Researcher: Which surface of the bacterial Clp protease adapter ClpS does this 88-residue minibinder cover?

The target is: MIVAESTPRQKQSPQTAAQTQPAEAWRVVVLNDPVNRMSYVVMVLRRVFGFDEPRARQHMLQVHEQGRSIVWTGTREQAEAHLFSLHQWHLTAIIQADETS

The starting binder is: SAEEAAEERWAKKTVAVLKNLARYFAEEGMISEGDKEELLRYLDEGKYEEFLALARKLARESGKVAIHLSDIEYLIAWLLKYQAKKAQ

Modelled complex:
Amino acid sequence: MIVAESTPRQKQSPQTAAQTQPAEAWRVVVLNDPVNRMSYVVMVLRRVFGFDEPRARQHMLQVHEQGRSIVWTGTREQAEAHLFSLHQWHLTAIIQADETS
Amino acid sequence: SAEEAAEERWAKKTVAVLKNLARYFAEEGMISEGDKEELLRYLDEGKYEEFLALARKLARESGKVAIHLSDIEYLIAWLLKYQAKKAQ
């Protein structure tokens, strides 16, 4: 089932308190869906993230077998850009904050 | 109904994915612009068997197109089933 988008950040002053965090904090997660077939997912991951074929295939298999795969981690701004690209390719995807950091 | 709405969303998404594949094939030089336009026209007109026939022809001419053929066949079979159900 498609999951909702990520939890918004809590109340913070955008210019002072949230200037930067030392670690990259946002994940891009591809989710299973019945339309996006294996070869198409591999092709999209290679085009969007520059993966070689074995790496793209591993992510595709994770989506198929586990329902999801974390395909990228980094800044929120970059995660949002990747999400936009994945949605243009009609993949089911979300971003979410990294809960462990 | 909720079931009919969900099937309609899947059908629209399936057509969009097939259009993306046709555009990708043309952008990568795997098919001509004319073949791309014909593939897109078949999808717009709901001529899914004609789309599949052309995709099969193009796959015989390009190994890179052929990588996607089994997925295309699966998606077209689903669209044909959906189209037949809608006509009842």
């Amino acid at each position: 089932m498609i999951v909702a988008e990520s939890t918004p950040r809590q109340k913070q002053s955008p210019q002072t308190a949230a200037q930067t965090q030392p670690a990259e904090a946002w994940r891009v997660v591809v989710l299973n869906d019945p339309v996006n077939r294996m070869s198409y997912v591999v092709m999209v991951l290679r085009r969007v993230f520059g993966f070689d074929e074995p790496r793209a295939r591993q992510h595709m298999l994770q989506v198929h077998e586990q329902g999801r795969s974390i395909v990228w981690t980094g800044t929120r701004e970059q995660a949002e850009a990747h999400l936009f690209s994945l949605h243009q390719w009609h993949l089911t995807a979300i971003i979410q904050a990294d809960e462990t950091s | 109904s909720a079931e009919e709405a969900a099937e309609e969303r899947w059908a629209k998404k399936t057509v969009a994915v097939l259009k993306n594949l046709a555009r990708y094939f043309a952008e990568e030089g795997m098919i001509s612009e004319g073949d791309k336009e014909e593939l897109l026209r078949y999808l717009d007109e709901g001529k899914y068997e004609e789309f599949l026939a052309l995709a099969r022809k193009l796959a015989r001419e390009s190994g890179k197109v052929a990588i996607h053929l089994s997925d295309i066949e699966y998606l077209i079979a689903w669209l044909l089933k959906y189209q037949a159900k809608k006509a009842q």

Modeller: Its first and fourth helices cover the target's loop from Asp33 to Arg37, the following helix through Arg47, and a neighbouring stretch from Gln88 to Thr92. The structures and effects on binding are all computed, so they are plausible guesses rather than measurements.

Researcher: What does swapping the binder's tryptophan 10 to valine do? That ring, in the first helix, rests against target Asp33, Pro34 and Val35.

Modeller: Computed binding goes up, and this variant becomes the reference, the design that swaps are built on and compared with. Val10 only grazes target Val35, so the contacts don't explain the gain.

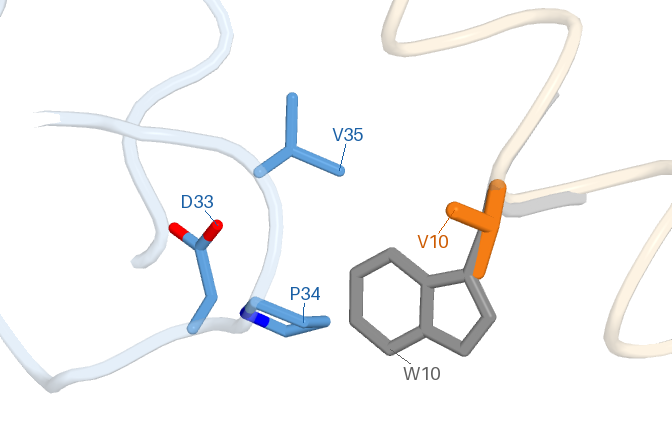
Tryptophan 10 to valine near Asp33, Pro34 and Val35, with the old side chain gray, the new one orange and target residues blue. Only one of the repeated predictions is pictured each time, with dashes for its possible hydrogen bonds; some don't hold up in repeat predictions, and the text doesn't count them.

Researcher: And tyrosine 74 to aspartate, in the fourth helix? The tyrosine leans on target Arg37.

Modeller: Computed binding holds about level, and the reference stays. Asp74 hardly reaches that arginine; perhaps charge attraction offsets the lost packing.

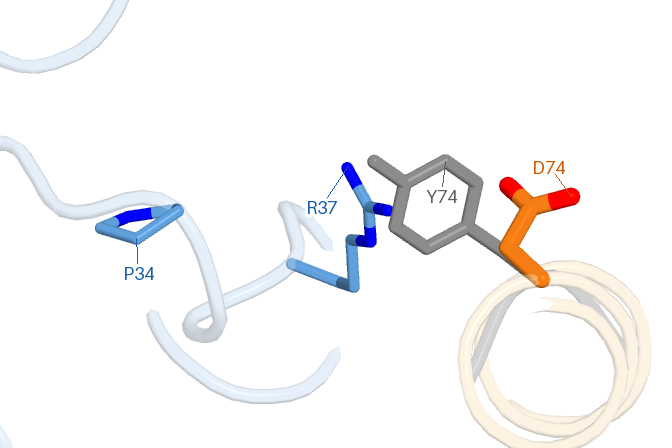
Tyrosine 74 to aspartate, with target Pro34 and Arg37.

Researcher: In the first helix, binder Tyr24 lies against target Met43, Arg47 and Trp89. What about tyrosine 24 to lysine?

Modeller: That is predicted to destabilize the complex greatly. Lys24 finds no lasting partner, the binder shifts, and its Lys13 loses target His90 and Thr92. Lysine probably replaces the ring's packing poorly and may repel the arginine.

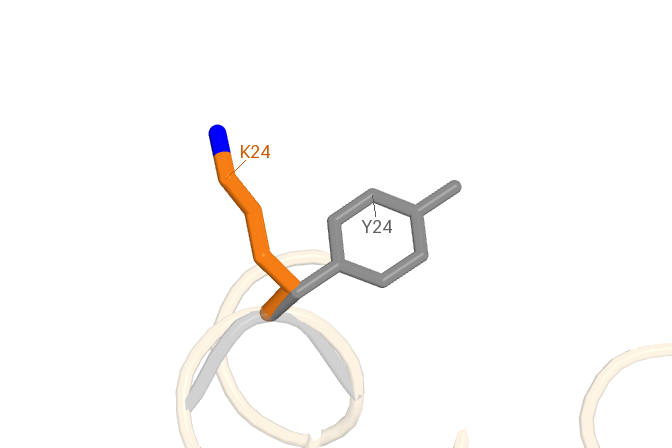
Tyrosine 24 to lysine, with the old binder overlaid on the new pose.

Researcher: Glycine 34 to lysine? This second-helix position has no stable contact with ClpS.

Modeller: The modelled interface is essentially unchanged, and the swap is left out. Lysine doesn't engage the target either.

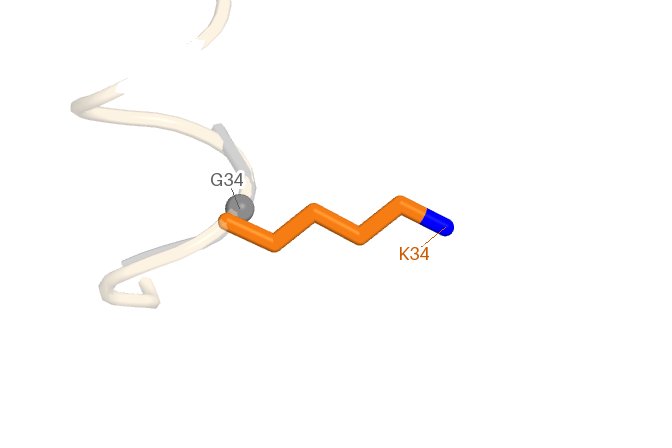
Glycine 34 to lysine in the binder.

Researcher: Take asparagine 20 to tyrosine with aspartate 71 to isoleucine. Asn20, in the first helix, touches target Tyr40 and Trp89 and hydrogen-bonds to Tyr40 and the Gln88 backbone. Asp71, in the fourth, touches target Arg37 and bonds to Ser39 and the backbone of Met38 and Ser39.

Modeller: Computed binding goes down. The binder docks differently, with Tyr20 on target Leu31 and Ile94, and Ile71 on target His87, His90, Leu91 and Thr92. Losing both sets of hydrogen bonds may release the original pose, but neither swap can be singled out.

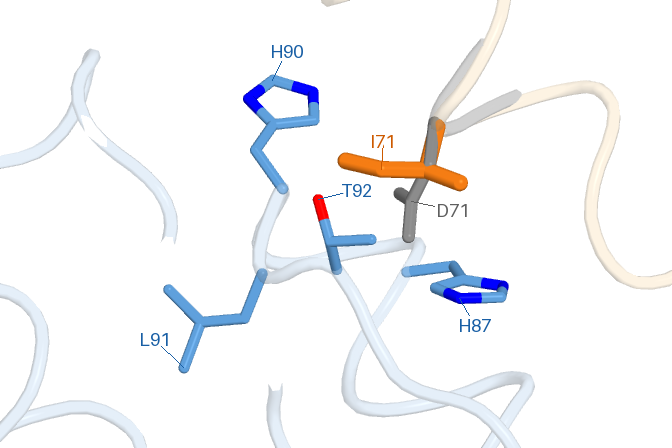
Aspartate 71 to isoleucine, with target His87, His90, Leu91 and Thr92 and the old binder overlaid on the new pose.

Researcher: What about glutamate 37 to asparagine, at another second-helix position without a regular target partner?

Modeller: Predicted binding is much the same, so glutamate stays. The asparagine also forms no lasting contact.

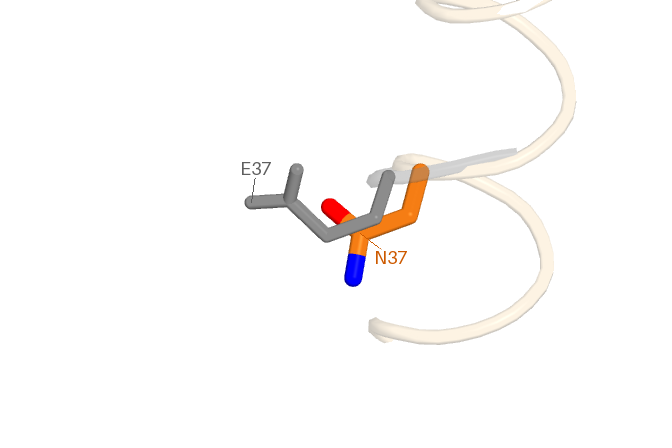
Glutamate 37 to asparagine in the binder.

Researcher: Binder His68, in the fourth helix, hydrogen-bonds to target Ser39 and packs against it and Met43. How does histidine 68 to asparagine fare?

Modeller: The modelled interface deteriorates. Asn68 keeps the hydrogen bond but loses the packing, although binder Leu21 now reaches target Met43. The ring's packing seems to matter.

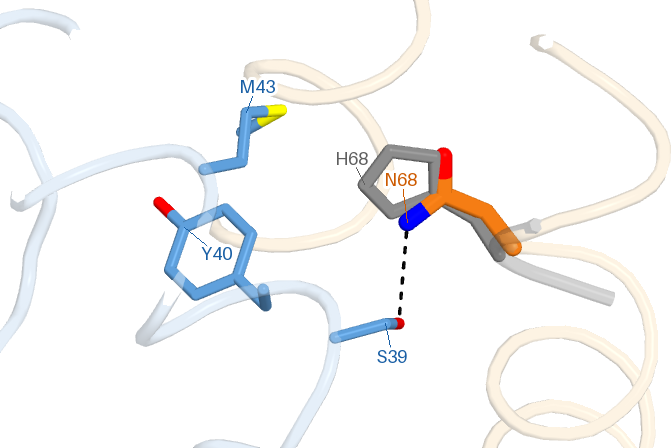
Histidine 68 to asparagine, with target Ser39, Tyr40 and Met43.

Researcher: And lysine 13 to valine with alanine 16 to valine? Both first-helix residues touch target His90. The lysine also contacts target Val35, forms a salt bridge with Asp33, and hydrogen-bonds to Thr92 and the His90 backbone.

Modeller: Computed binding drops sharply, and the binder cannot be placed reliably. Lost polar contacts or crowding at position 16 could be responsible.

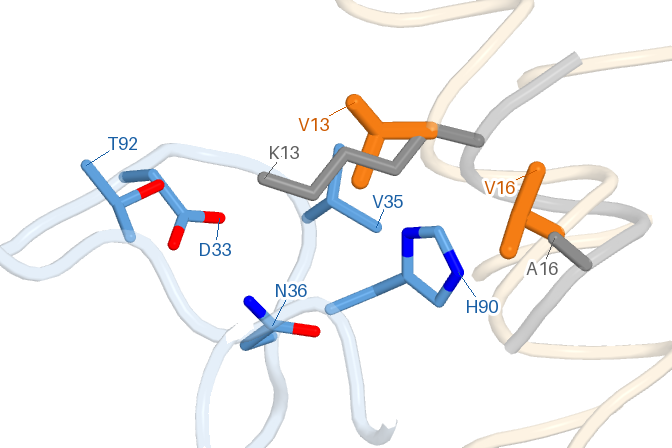
Lysine 13 to valine and alanine 16 to valine, with target Asp33, Val35, Asn36, His90 and Thr92.

Researcher: What about asparagine 20 to leucine plus tyrosine 74 to phenylalanine? The asparagine bonds to target Tyr40 and Gln88, while the tyrosine meets Arg37.

Modeller: The pair is predicted to diminish binding greatly. Leu20 touches target Trp89 and His90 without those bonds, Phe74 still meets target Arg37, and binder Asp71 loses its bond to target Met38. The missing hydrogen bonds are a plausible cause.

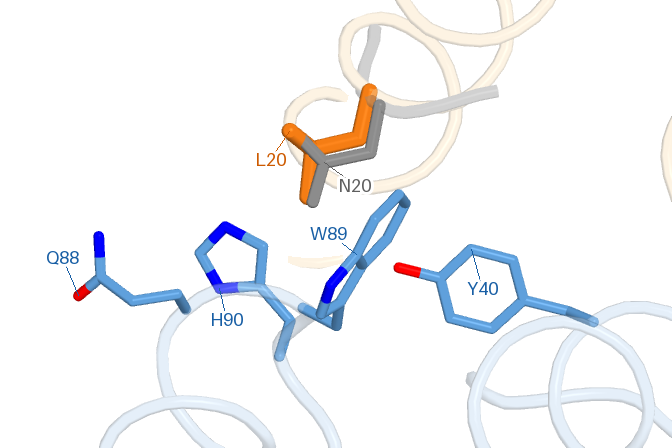
Asparagine 20 to leucine, with target Tyr40, Gln88, Trp89 and His90.

Researcher: Histidine 68 to arginine with tyrosine 74 to isoleucine? The histidine covers target Ser39 and Met43, and the tyrosine Arg37.

Modeller: The modelled interface deteriorates badly. Ile74 keeps its partner, but Arg68 only brushes its two, and binder Asp71 again loses its bond to target Met38. Poor packing at 68 may contribute, though the swaps aren't separated.

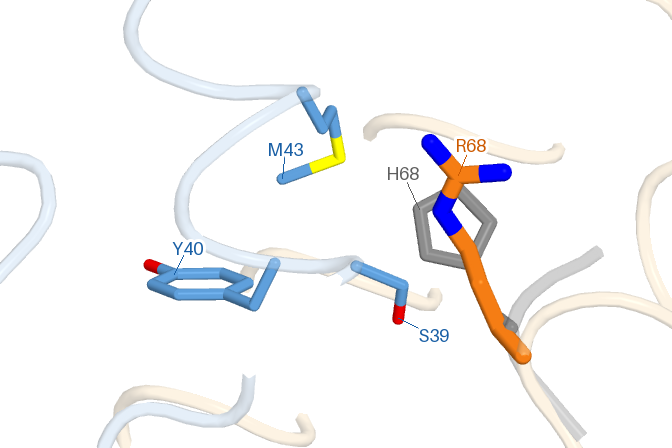
Histidine 68 to arginine, with target Ser39, Tyr40 and Met43.

Researcher: What does lysine 13 to leucine do alone, given the lysine's links to target Asp33, Val35, His90 and Thr92?

Modeller: It is predicted to destabilize the complex severely. Leu13 retains only the packing against target Val35, suggesting that this site needs the charged, hydrogen-bonding tip.

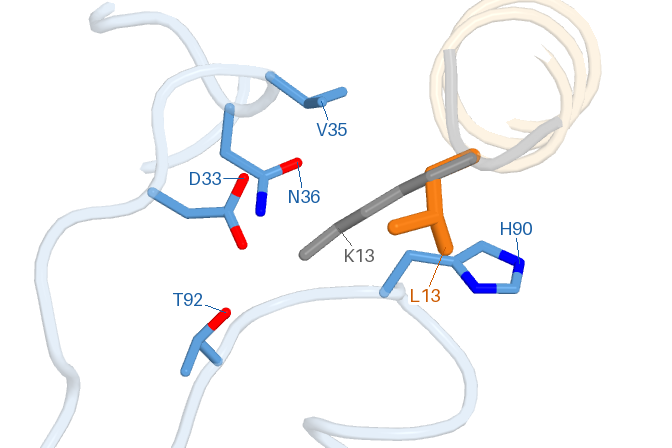
Lysine 13 to leucine, with target Asp33, Val35, Asn36, His90 and Thr92.

Researcher: Binder Leu75, in the fourth helix, sits against target Val35 and Arg37. And leucine 75 to phenylalanine?

Modeller: Computed binding goes far down. Phe75 keeps both partners, but hydrogen bonds vanish between binder His68 and target Ser39, and binder Asp71 and target Met38. The larger ring may nudge its helix out of position.

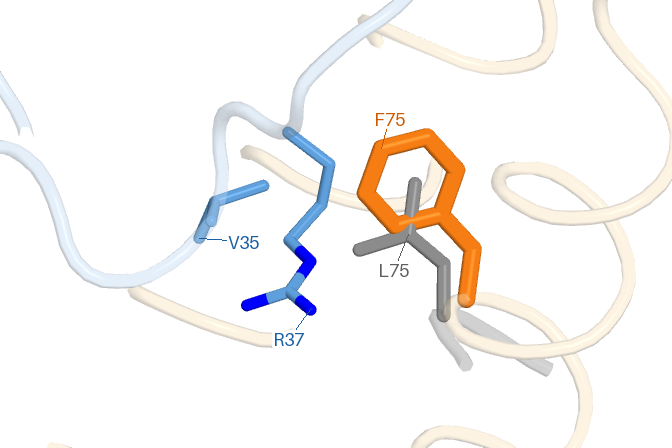
Leucine 75 to phenylalanine, with target Val35 and Arg37.

Researcher: How about tyrosine 24 to tryptophan, where the ring meets target Met43, Arg47 and Trp89?

Modeller: This is predicted to diminish binding steeply. Trp24 loses target Trp89 while keeping the other two, and binder Asp71 loses its bond to target Met38. The site apparently depends on shape as well as aromatic character.

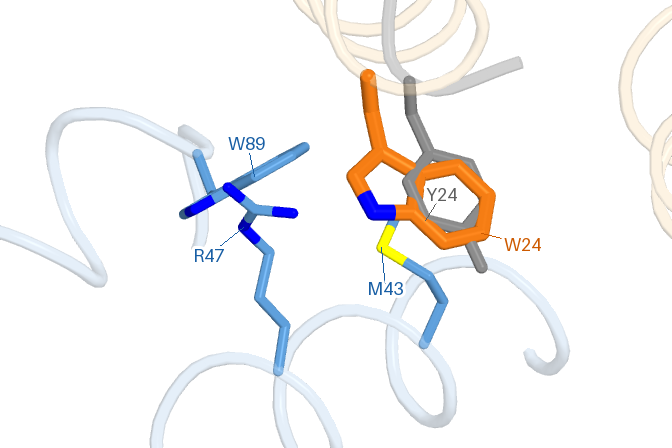
Tyrosine 24 to tryptophan, with target Met43, Arg47 and Trp89.

Researcher: And asparagine 20 to leucine by itself, at the position bonded to target Tyr40 and Gln88?

Modeller: Computed binding goes down. Leu20 again trades those bonds for packing against target Trp89 and His90, apparently a poor exchange. The earlier pair fares worse still, so binder Phe74 probably adds a cost there.

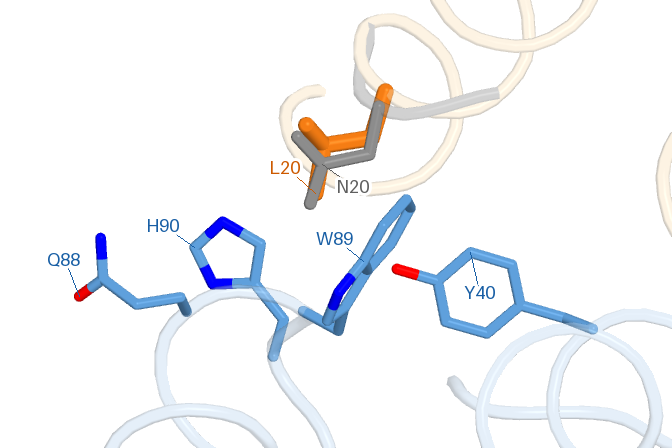
Asparagine 20 to leucine, with target Tyr40, Gln88, Trp89 and His90.

Researcher: What about histidine 68 to phenylalanine? The histidine bonds to target Ser39 and touches Met43.

Modeller: The modelled interface improves, making this the reference. Phe68 lies against target Ser39, Tyr40 and Met43. That serine loses side-chain hydrogen bonds with binder positions 68 and 71 but gains a bond to the binder's Ile67 backbone. Ring packing seems more valuable here than histidine's hydrogen bond.

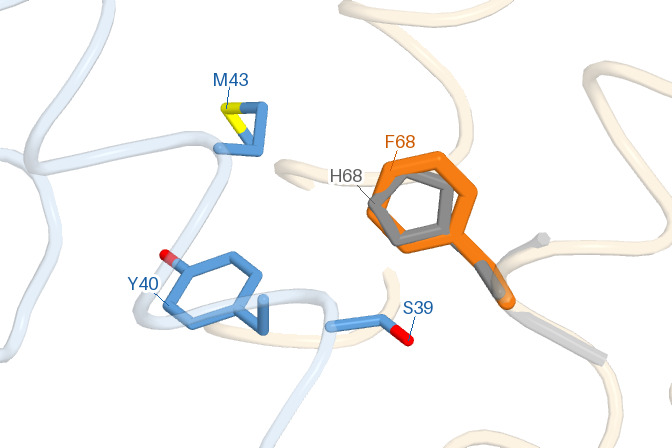
Histidine 68 to phenylalanine, with target Ser39, Tyr40 and Met43.

Researcher: Take valine 10 to arginine with aspartate 71 to glutamate. The valine skims target Pro34 and Val35; the aspartate now touches target Arg37 and Ser39 and bonds to the Ser39 and Tyr40 backbone.

Modeller: The pair is predicted to boost binding, and both enter the reference. Arg10 settles against target Pro34 and Val35. Glu71 adds bonds to the target's Met38 backbone and Ser39 side chain, though binder Ile67, Phe68 and Leu75 give up some contact. Glutamate's reach may suit the exposed backbone amides at the start of the target helix, but either swap could carry the gain.

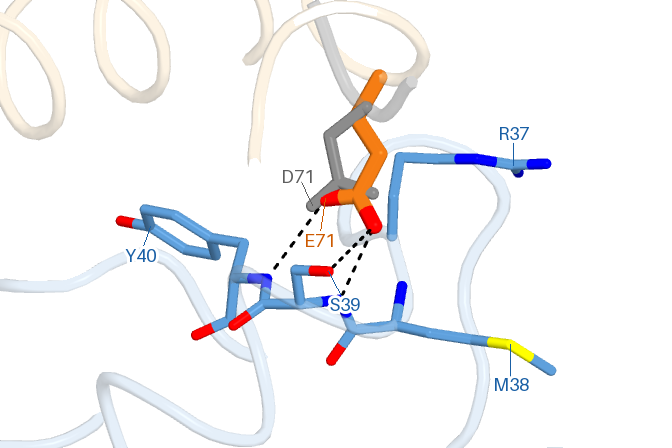
Aspartate 71 to glutamate, with target Arg37, Met38, Ser39 and Tyr40.

Researcher: Asparagine 20 to histidine? The asparagine still bonds to target Tyr40 and Gln88.

Modeller: That is predicted to destabilize the complex. His20 touches target Tyr40, Trp89 and His90 and keeps the Gln88 bond, but not the Tyr40 bond. Binder Phe68 also loses target Met43. As with leucine, the missing bond may be the cost.

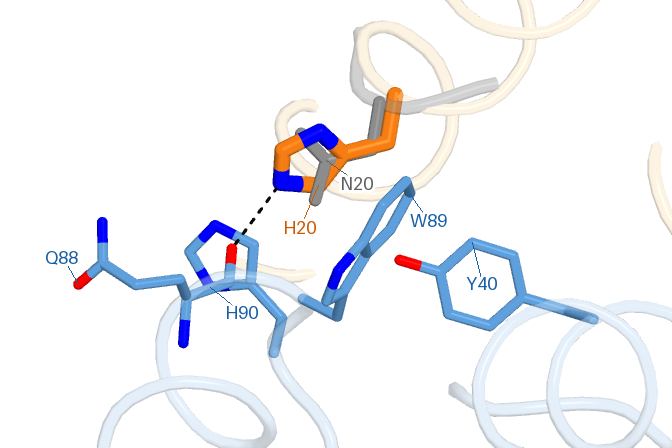
Asparagine 20 to histidine, with target Tyr40, Gln88, Trp89 and His90.

Researcher: And asparagine 20 to tyrosine with glutamate 71 to alanine? The asparagine has those same partners, and the glutamate bonds to the target backbone from Met38 to Tyr40.

Modeller: Computed binding falls steeply, and no trustworthy pose emerges. Removing both polar anchors is a likely reason, though their shares are unknown.

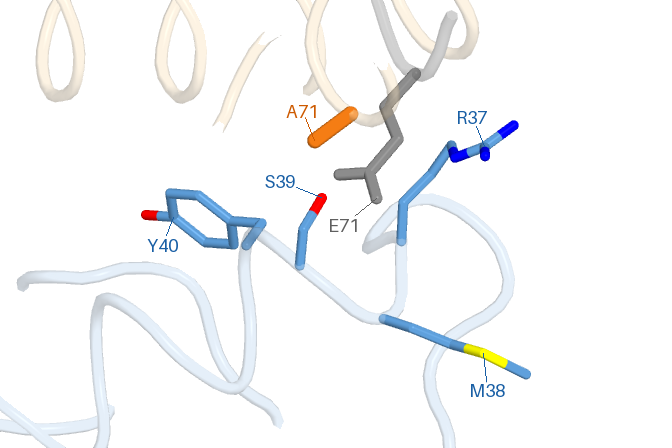
Glutamate 71 to alanine, with target Arg37, Met38, Ser39 and Tyr40.

Researcher: Which design comes out best overall?

Modeller: The one with tryptophan 10 to arginine, histidine 68 to phenylalanine and aspartate 71 to glutamate. Its computed binding is far above the starting design's, and its interface is predicted with confidence.

Its sequence is: SAEEAAEERRAKKTVAVLKNLARYFAEEGMISEGDKEELLRYLDEGKYEEFLALARKLARESGKVAIFLSEIEYLIAWLLKYQAKKAQ

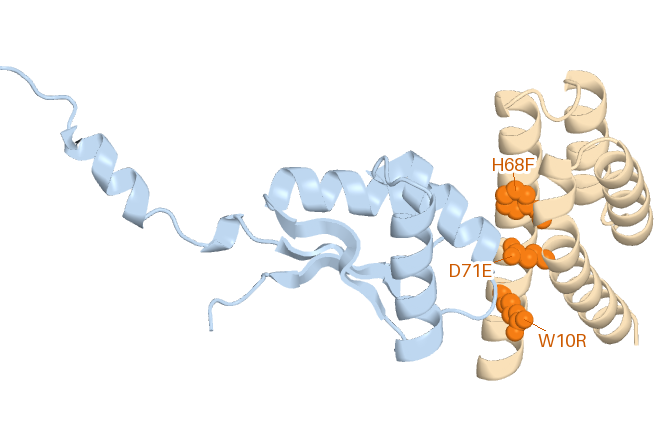
The final complex, with the target pale blue, the binder pale orange and side chains that differ from the start as orange spheres.

Researcher: So what does ClpS want from a binder?

Modeller: On the binder's first helix, the predictions favor Lys13 for polar links to target Asp33, His90 and Thr92, Asn20 for hydrogen bonds to target Tyr40 and Gln88, and Tyr24 for its fit against target Met43 and Arg47. On the fourth, they favor a nonpolar ring at 68 over target Ser39 and Met43, leucine at 75 against target Val35, and probably a carboxylate at 71 capping the target helix.

Binder position 10 does without tryptophan, and positions 34 and 37 seem to offer little. The predictions argue against replacing the polar anchors with hydrophobic side chains, giving up the ring at 24 or 68, or adding bulk at 20, 24 or 75.